# Mutating a minibinder against a bacterial CBS domain-containing protein

The starting design was a 90-residue minibinder that sat with its fifth and sixth strands against its target, a bacterial CBS domain-containing protein.

Target sequence: MKLASLVGGTATVIGTEATLADASEALVHDGVGSLGVISDRTLVGIITERDLVRAMAEGADPEVALVTDWMADAPDTFSPDVDVDEAARWLLEVGYRHMPVMAEGELLGIVSIRDILWAILGNAESG

Starting binder: PIRSRRVRALGNPGGWFFILRANPDDPLTYTVTLYDADDNEIASGEMELSKPLDDFDPDEPSYYTLYWFDKETGTEKANAFNPSEPLDDQ

Here is the predicted structure of the unmutated complex.
Amino acid sequence: MKLASLVGGTATVIGTEATLADASEALVHDGVGSLGVISDRTLVGIITERDLVRAMAEGADPEVALVTDWMADAPDTFSPDVDVDEAARWLLEVGYRHMPVMAEGELLGIVSIRDILWAILGNAESG
Amino acid sequence: PIRSRRVRALGNPGGWFFILRANPDDPLTYTVTLYDADDNEIASGEMELSKPLDDFDPDEPSYYTLYWFDKETGTEKANAFNPSEPLDDQ
């Protein structure tokens, strides 16, 4: 099973001008753990709940601090051709919970380890 | 020449899909409309694709992303598709 057939559902994105407060509201409103950070329809980073927790621990003011100051600004990405099992192994080894899926500069979606686990467990129970 | 095509919205098998409609006056400009599994229109936009619908090769994936504003949640969203894989593949 490839990520192209599993991942890439609706992704939530936010602009580079957004504050950490804006990111927090978007995460809560959409019920997601990560956001793509976009400039001119180009993914420039990914910001997660973990990044927000780190920012709070370091005393950032969420009404002023920008997502671009706290995001992963050169995130690792998967191609849509990656096998789901391989993606799961990689995420567990590096300790990431979310990763963008990209093809030729296009953001296809953001996959979570939870999404991958549901796909793997559902597939194993089916077969 | 094919002027419209239905394709899957990539991701969870939730039955979301796009309809791609080529502009009659400019075959590389498309109106791209996203629908949910109940056939409700979610979002629509204009974008340029690299080639006319007839020229997309099923063996060579090409990916495109529609960015849209979701008024219900107040957030911007992205959904992707591949014009090379029609849903109603005959």

On binder strand 6, Glu76 and Ala78 paired backbone to backbone with target Val13 and Ala11, while Thr75 and Lys77 reached target Asp30. On strand 5, Tyr63 and Tyr67 rested on largely nonpolar patches, with Thr65 hydrogen bonding to the target between them.

None of these binders was made or assayed, so all structures and effects on binding are predictions. Each round introduced mutations into the best binder so far, called the template.

## Round 1: p.Tyr63Glu

Glutamate replaced Tyr63, whose ring lay against target Pro80, Ala103 and Leu108. The mutation was predicted to be severely damaging and was discarded. No reliable complex emerged, probably because a carboxylate is costly to bury against nonpolar side chains.

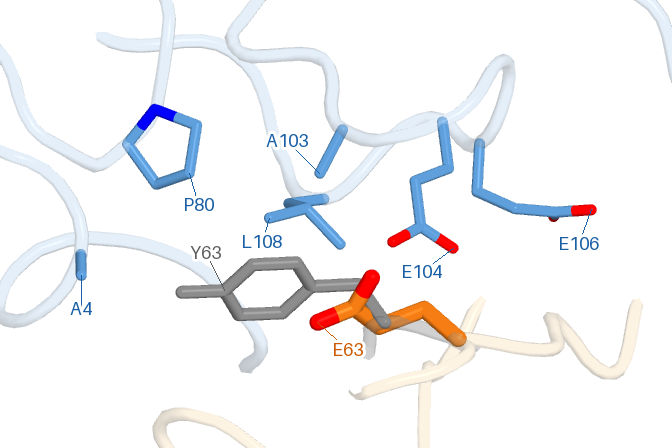
The p.Tyr63Glu site, with the old side chain in gray, the new one in orange, and target residues including Pro80, Ala103 and Leu108 in blue. The close-ups each come from a single predicted structure, whose polar contacts are dashed; the discussion ignores those that don't recur across predictions.

## Round 2: p.Lys77Glu

This mutation reversed the charge of Lys77, which touched target Thr10 and Thr12 and formed a salt bridge with target Asp30. The prediction was strongly damaging, and lysine stayed. The variant could not be placed with confidence, plausibly because attraction to that aspartate had become repulsion.

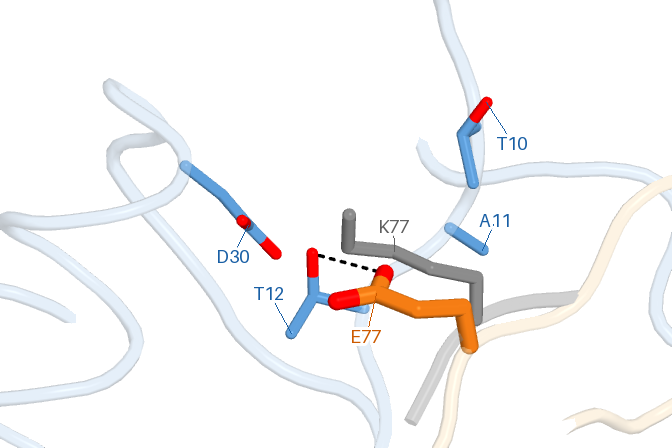
The p.Lys77Glu site beside target Thr10, Thr12 and Asp30.

## Round 3: p.Tyr63Trp, p.Glu76Leu and p.Ala80Val

In the template, Tyr63 covered target Pro80, Ala103 and Leu108, Glu76 paired with target Val13, and Ala80 on strand 6 touched target Leu108. Together, the replacements were predicted to be highly damaging and were dropped. All those contacts survived, and binder Val80 and Leu10 also reached target Gly8. The contacts therefore did not explain the result.

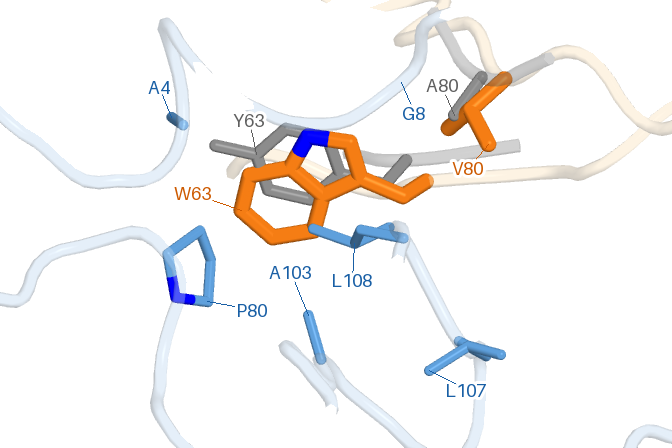
Mutations p.Tyr63Trp and p.Ala80Val near target Gly8, Pro80, Ala103 and Leu108.

## Round 4: p.Tyr64Phe, p.Tyr67Thr and p.Ala80Met

Tyr64 on strand 5 only grazed target Glu106, whereas Tyr67 lay across target Val13, Ile38 and Arg41, and Ala80 met target Leu108. Predicted to be severely damaging, this combination left the template unchanged. It gave no dependable binding arrangement. Threonine may have covered too little surface, or methionine needed too much room, but their effects were not separated.

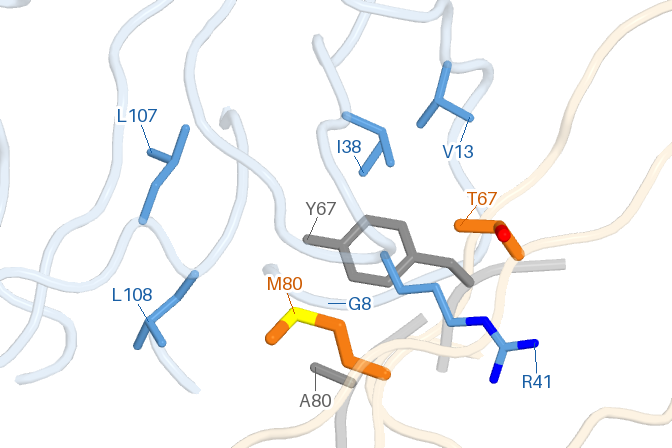
Mutations p.Ala80Met and p.Tyr67Thr with target Val13, Ile38, Arg41 and Leu108.

## Round 5: p.Asn12His, p.Tyr64Asp and p.Tyr67Ile

Binder loop residue Asn12 brushed target Gly9, Tyr64 brushed target Glu106, and Tyr67 spanned target Val13, Ile38 and Arg41. The set was predicted to be damaging and was not kept.

His12 packed against target Gly9, and Asp64 formed a salt bridge with target Arg41 but sat near the similarly charged target Glu106. Ile67 reached only target Arg41, and binder Thr65 lost its backbone hydrogen bond to target Glu106. The losses and repulsion apparently outweighed the gains.

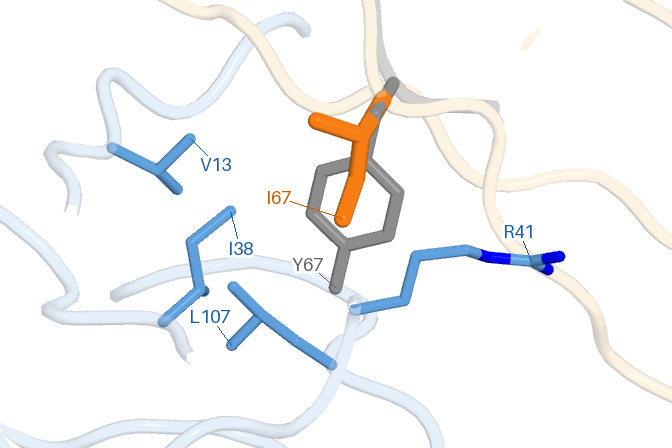
The p.Tyr67Ile site among target Val13, Ile38, Arg41 and Leu107.

## Round 6: p.Gly11Ser, p.Ser50Glu, p.Thr65Asp and p.Asn79Pro

In the binder's loops, Gly11 skimmed target Ala4 through Gly9, and Ser50 had no lasting contact. Thr65 hydrogen bonded to target Glu106 and the backbone of target Leu107, and Asn79 on strand 6 to target Thr10. The computed effect was strongly damaging, so the template stood. No convincing complex was obtained. Asp65 might have repelled target Glu106, and proline, lacking a backbone NH, might have disturbed strand 6.

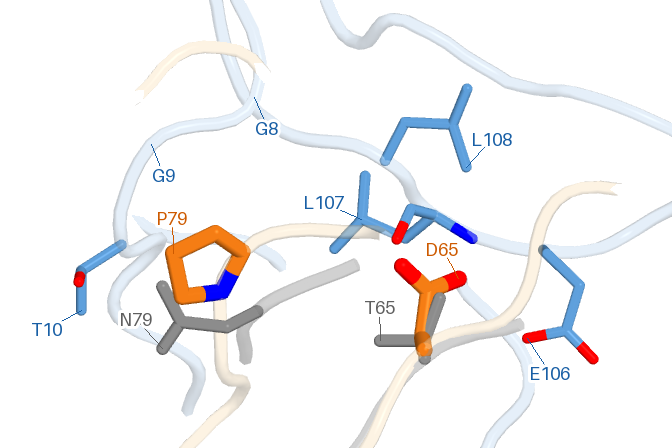
Mutations p.Thr65Asp and p.Asn79Pro, overlaid on the template's pose, near target Thr10, Glu106 and Leu107.

## Round 7: p.Asn79Thr

Threonine replaced Asn79, which both leaned on target Thr10 and hydrogen bonded to it. This mutation was predicted to be advantageous and entered the template. Thr79 kept the hydrogen bond without the packing, so added contact did not explain the gain. Threonine's branched side chain favors extended backbones and may have steadied strand 6.

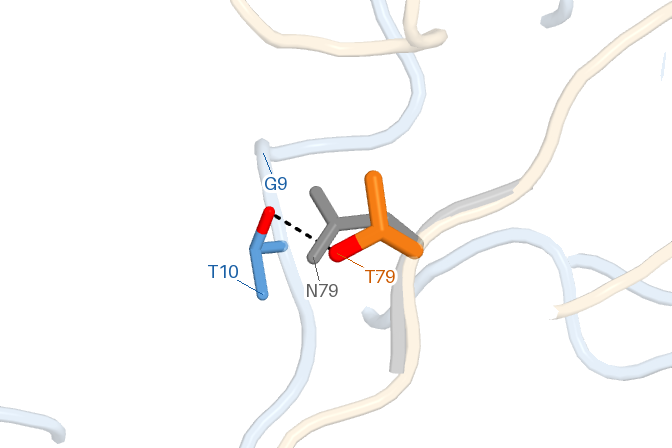
The p.Asn79Thr site beside target Gly9 and Thr10.

## Round 8: p.Trp16Gln, p.Lys77Thr, p.Ala78Glu and p.Thr79Asp

Target Thr10 was grazed by binder loop residue Trp16 and hydrogen bonded by binder Thr79. Lys77 held its salt bridge to target Asp30, and Ala78 paired with target Ala11. Changing all four was predicted to be severely damaging, and none was retained. The binder's placement became uncertain. Removing a positive charge while adding acids probably suited this strand poorly, given target Asp30 nearby.

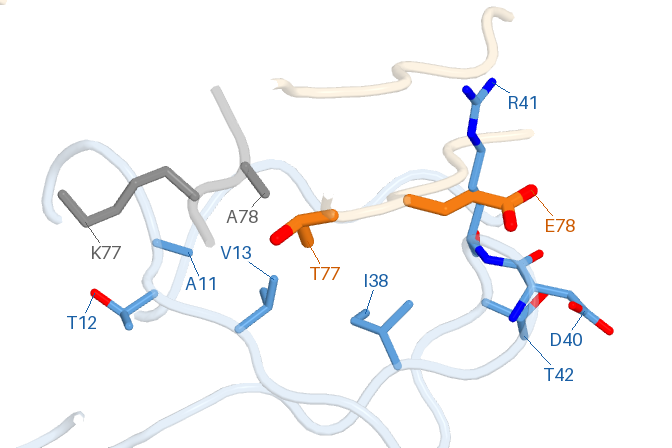
Mutations p.Lys77Thr and p.Ala78Glu, overlaid on the template's pose, with target Ala11, Thr12, Val13 and Asp40.

## Round 9: p.Asn12Asp, p.Asp55Glu, p.Pro83Val and p.Ser84Ala

All four positions lay in binder loops. Asn12 now hydrogen bonded to target Thr10, while the others made no persistent contact. The prediction was advantageous, and this variant became the template. Asp12 had no steady partner, but binder Leu10 settled against target Leu108. A small loop adjustment may have helped, although no single mutation could be credited.

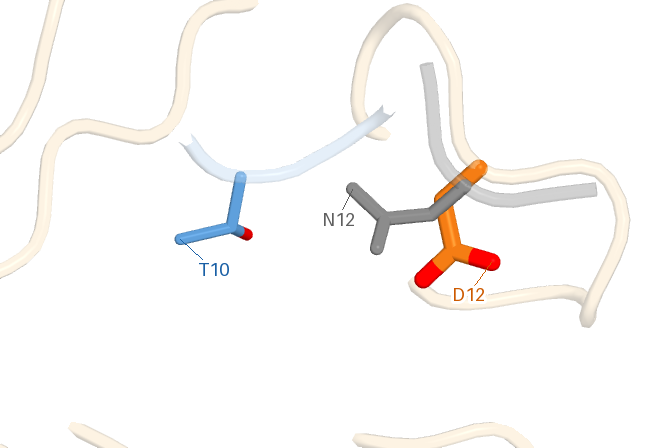
The p.Asn12Asp site with target Thr10.

## Round 10: p.Glu76Asp

This mutation shortened Glu76, which rested on target Val13 and paired with its backbone. It was predicted to be tolerated, with essentially no change, and the template kept glutamate. Asp76 preserved both interactions, presumably because backbone pairing depended little on side-chain length.

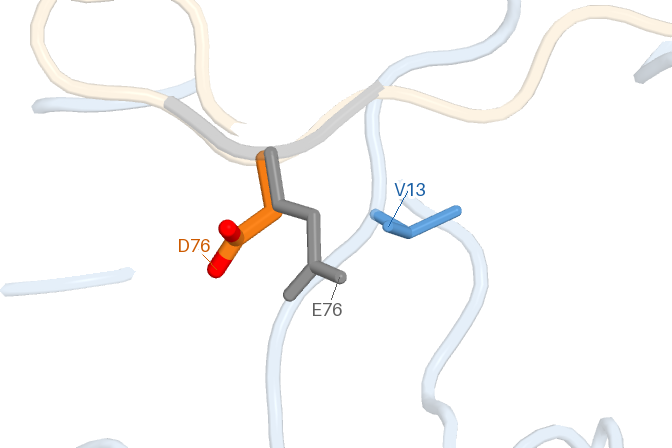
The p.Glu76Asp site beside target Val13.

## Round 11: p.Tyr64Phe, p.Glu76Ala and p.Ala80Leu

Before mutation, Tyr64 scarcely reached target Glu106, Glu76 paired with target Val13, and Ala80 touched target Leu108. The variant was set aside after a highly damaging prediction. No trustworthy interface was available to inspect. Crowding at binder position 80 would fit rounds 3 and 4 too, but that position was never changed alone.

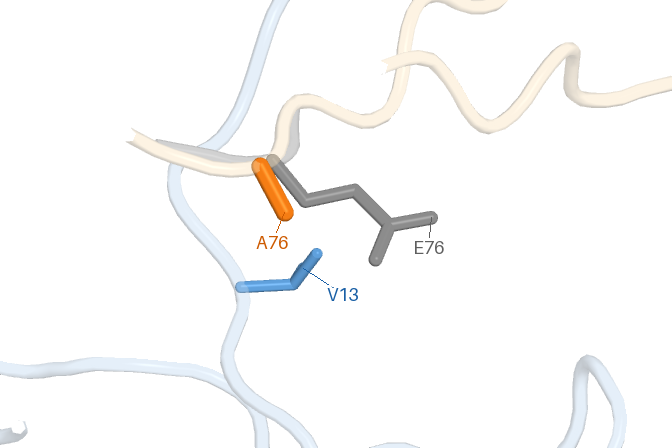
The p.Glu76Ala site beside target Val13.

## Round 12: p.Tyr64Arg, p.Tyr67Gln and p.Ala78Lys

Tyr64 lay at the fringe of target Glu106, Tyr67 now covered target Ile38 and Arg41, and Ala78 paired with target Ala11. These mutations were predicted to be severely damaging and went no further. The binding geometry was unresolved. Flexible polar side chains may have substituted poorly for the rings, and the new positive charges may have repelled target Arg41.

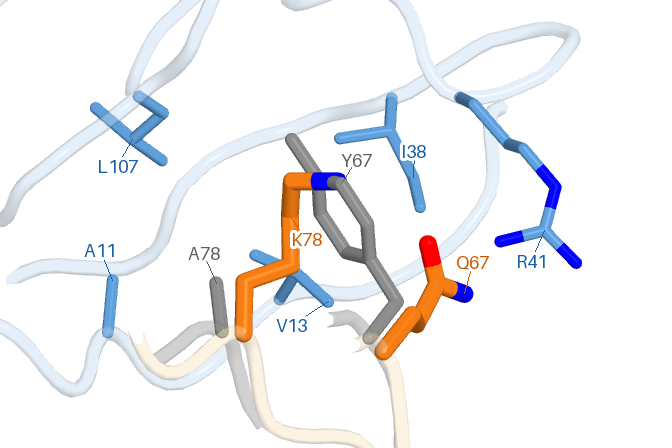
Mutations p.Ala78Lys and p.Tyr67Gln near target Ala11, Ile38 and Arg41.

## Round 13: p.Tyr63Phe, p.Tyr64Phe, p.Tyr67Gln and p.Ala80Ser

Tyr63 touched target Pro80 and Ala103 and shared target Leu108 with binder Ala80. Tyr64 grazed target Glu106, and Tyr67 lay on target Ile38 and Arg41. A strongly damaging effect was predicted, leaving the template as it was. With no reliable complex, the cause stayed open, although losing the ring at binder position 67 was a plausible contributor.

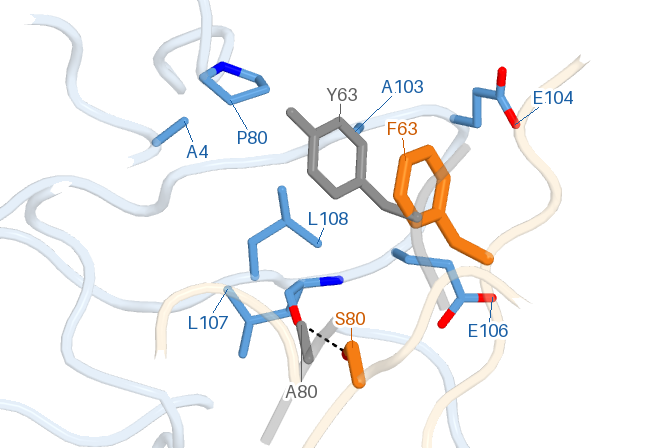
Mutations p.Tyr63Phe and p.Ala80Ser with target Pro80, Ala103 and Leu108.

## Round 14: p.Lys77Ile

Isoleucine replaced Lys77, the partner of target Thr10, Thr12 and Asp30. The mutation was predicted to be damaging and was rejected. Ile77 touched only target Thr12, and binder Thr79 lost its hydrogen bond to target Thr10. Binder Thr73 gained packing on target His29, but binder Asp70 lay close to the like charge of target Asp30. Together with round 2, this suggested that lysine's charge and reach both mattered.

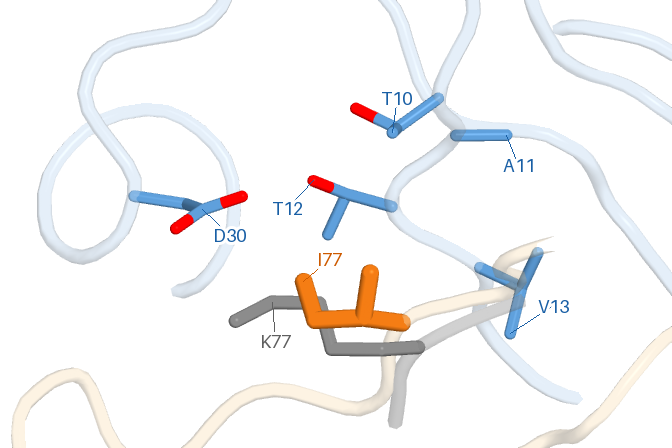
The p.Lys77Ile site among target Thr10, Thr12 and Asp30.

## Round 15: p.Tyr67Ile

Here Tyr67, resting on target Ile38 and Arg41, was mutated alone. The predicted effect was severely damaging, and tyrosine remained. Ile67 kept target Arg41 but lost target Ile38. Hydrophobicity alone thus seemed insufficient, since a short, branched side chain could not span the surface covered by the ring.

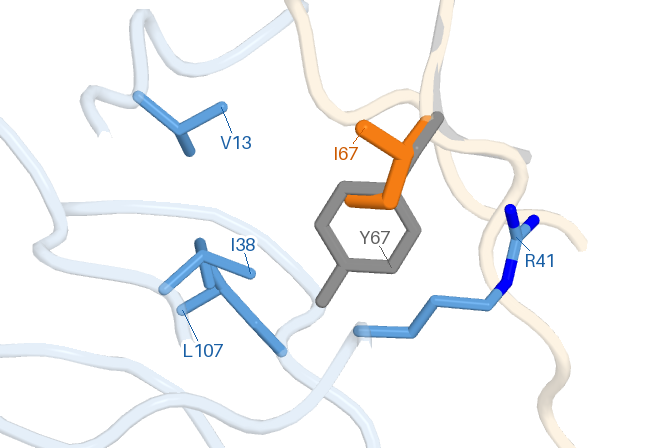
The p.Tyr67Ile site with target Val13, Ile38 and Arg41.

## Round 16: p.Ser4Thr, p.Arg8Pro and p.Gly14Asn

Ser4 and Arg8 on binder strand 1 and Gly14 in the following loop had no regular contact with the target. Their replacement was predicted to be advantageous, and all three mutations were carried forward.

The new residues also stayed off the target, but binder Leu10 gained packing on target Val7 and backbone pairing with target Gly9, while binder Gly11 paired with target Gly8. Adding proline and removing glycine both restrict a backbone, so the mutations may jointly have held the loop in a suitable shape.

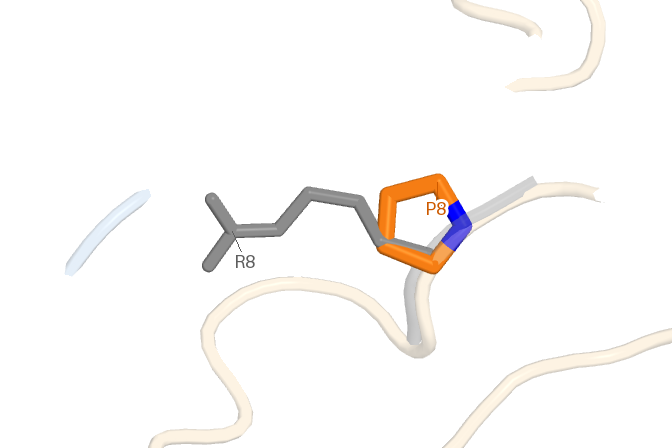
The p.Arg8Pro site, with no target residue near enough to be drawn.

## Round 17: p.Leu10Ile, p.Gly11Pro and p.Asp12Ser

In that loop, Leu10 touched target Ala4, Val7 and Leu108 and paired with target Gly9. Gly11 paired with target Gly8, and Asp12 leaned on target Gly9. The changes were predicted to be highly damaging and were discarded.

Ile10 kept only its backbone bond, Pro11 merely grazed the target, Ser12 had no stable contact, and binder Pro13 left target Gly8. Isoleucine's different branching and proline's rigid backbone probably spoiled the close fit.

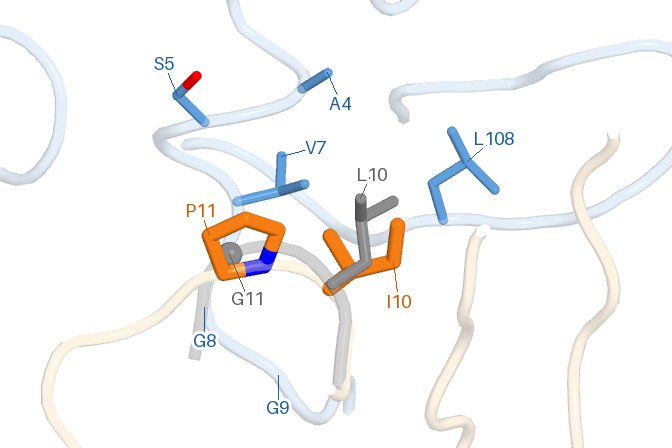
Mutations p.Leu10Ile and p.Gly11Pro near target Ala4, Val7, Gly8, Gly9 and Leu108.

## Round 18: p.Thr65Asn, p.Trp68Ser, p.Thr73Asn and p.Glu76Met

On strand 5, Thr65 hydrogen bonded to target Glu106 and Leu107, and Trp68 brushed target Thr10. Loop residue Thr73 skimmed target His29 and Asp30, and Glu76 paired with target Val13. This set was predicted to be severely damaging, and the template was retained.

Asn65 bonded only to the backbone of target Leu107, Ser68 had no steady contact, and Met76 kept its predecessor's interactions. Asn73 packed against and hydrogen bonded to target His29, but binder Gly11 and Pro13 lost target Gly8, and binder Thr79 lost its bond to target Thr10. One local gain apparently could not offset such scattered losses.

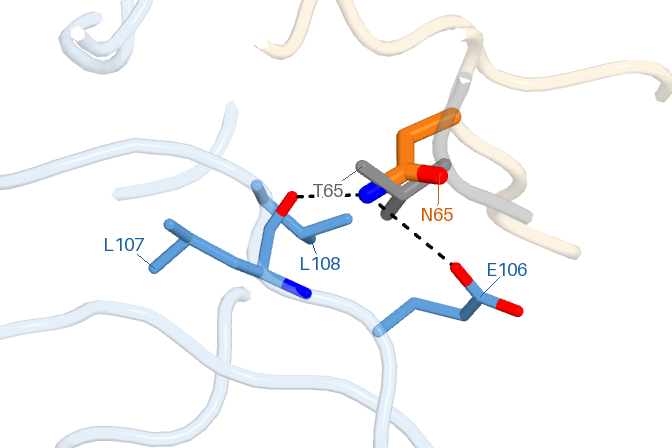
The p.Thr65Asn site beside target Glu106, Leu107 and Leu108.

## The resulting design

The best design came from round 16 and carried p.Ser4Thr, p.Arg8Pro, p.Asn12Asp, p.Gly14Asn, p.Asp55Glu, p.Asn79Thr, p.Pro83Val and p.Ser84Ala. Together these were predicted to be strongly advantageous over the start, and the interface was modelled with confidence.

Final binder: PIRTRRVPALGDPNGWFFILRANPDDPLTYTVTLYDADDNEIASGEMELSKPLDEFDPDEPSYYTLYWFDKETGTEKATAFNVAEPLDDQ

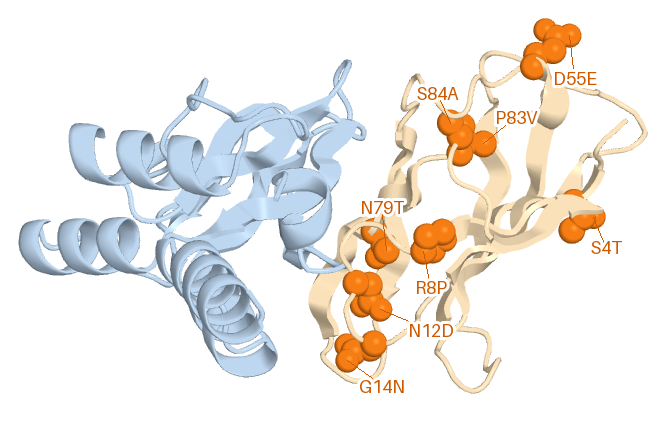
The whole final complex, with the target in pale blue, the binder in pale orange and side chains that differ from the start as orange spheres.

## What the target wanted from a binder

The predictions favored a strand pairing with target Ala11 and Val13 through binder positions 78 and 76, the latter accepting glutamate or aspartate. Lysine at 77 suited target Asp30, alongside the unmutated binder Thr75, and threonine was preferred to asparagine at 79. On the neighboring strand, they favored tyrosine rings at 63 and 67 over the nonpolar patches, with a hydrogen-bonding threonine retained at 65. The binder loop from Leu10 to Pro13 extended the interface, apparently helped by mutations outside the contact surface.

The clearest changes to avoid were an acid at binder position 63, loss of lysine at 77 and isoleucine in place of the ring at 67. Larger residues at 80 and replacements of binder Leu10, Gly11, Thr65 or Ala78 were also disfavored in the predictions, though they were only examined alongside other mutations.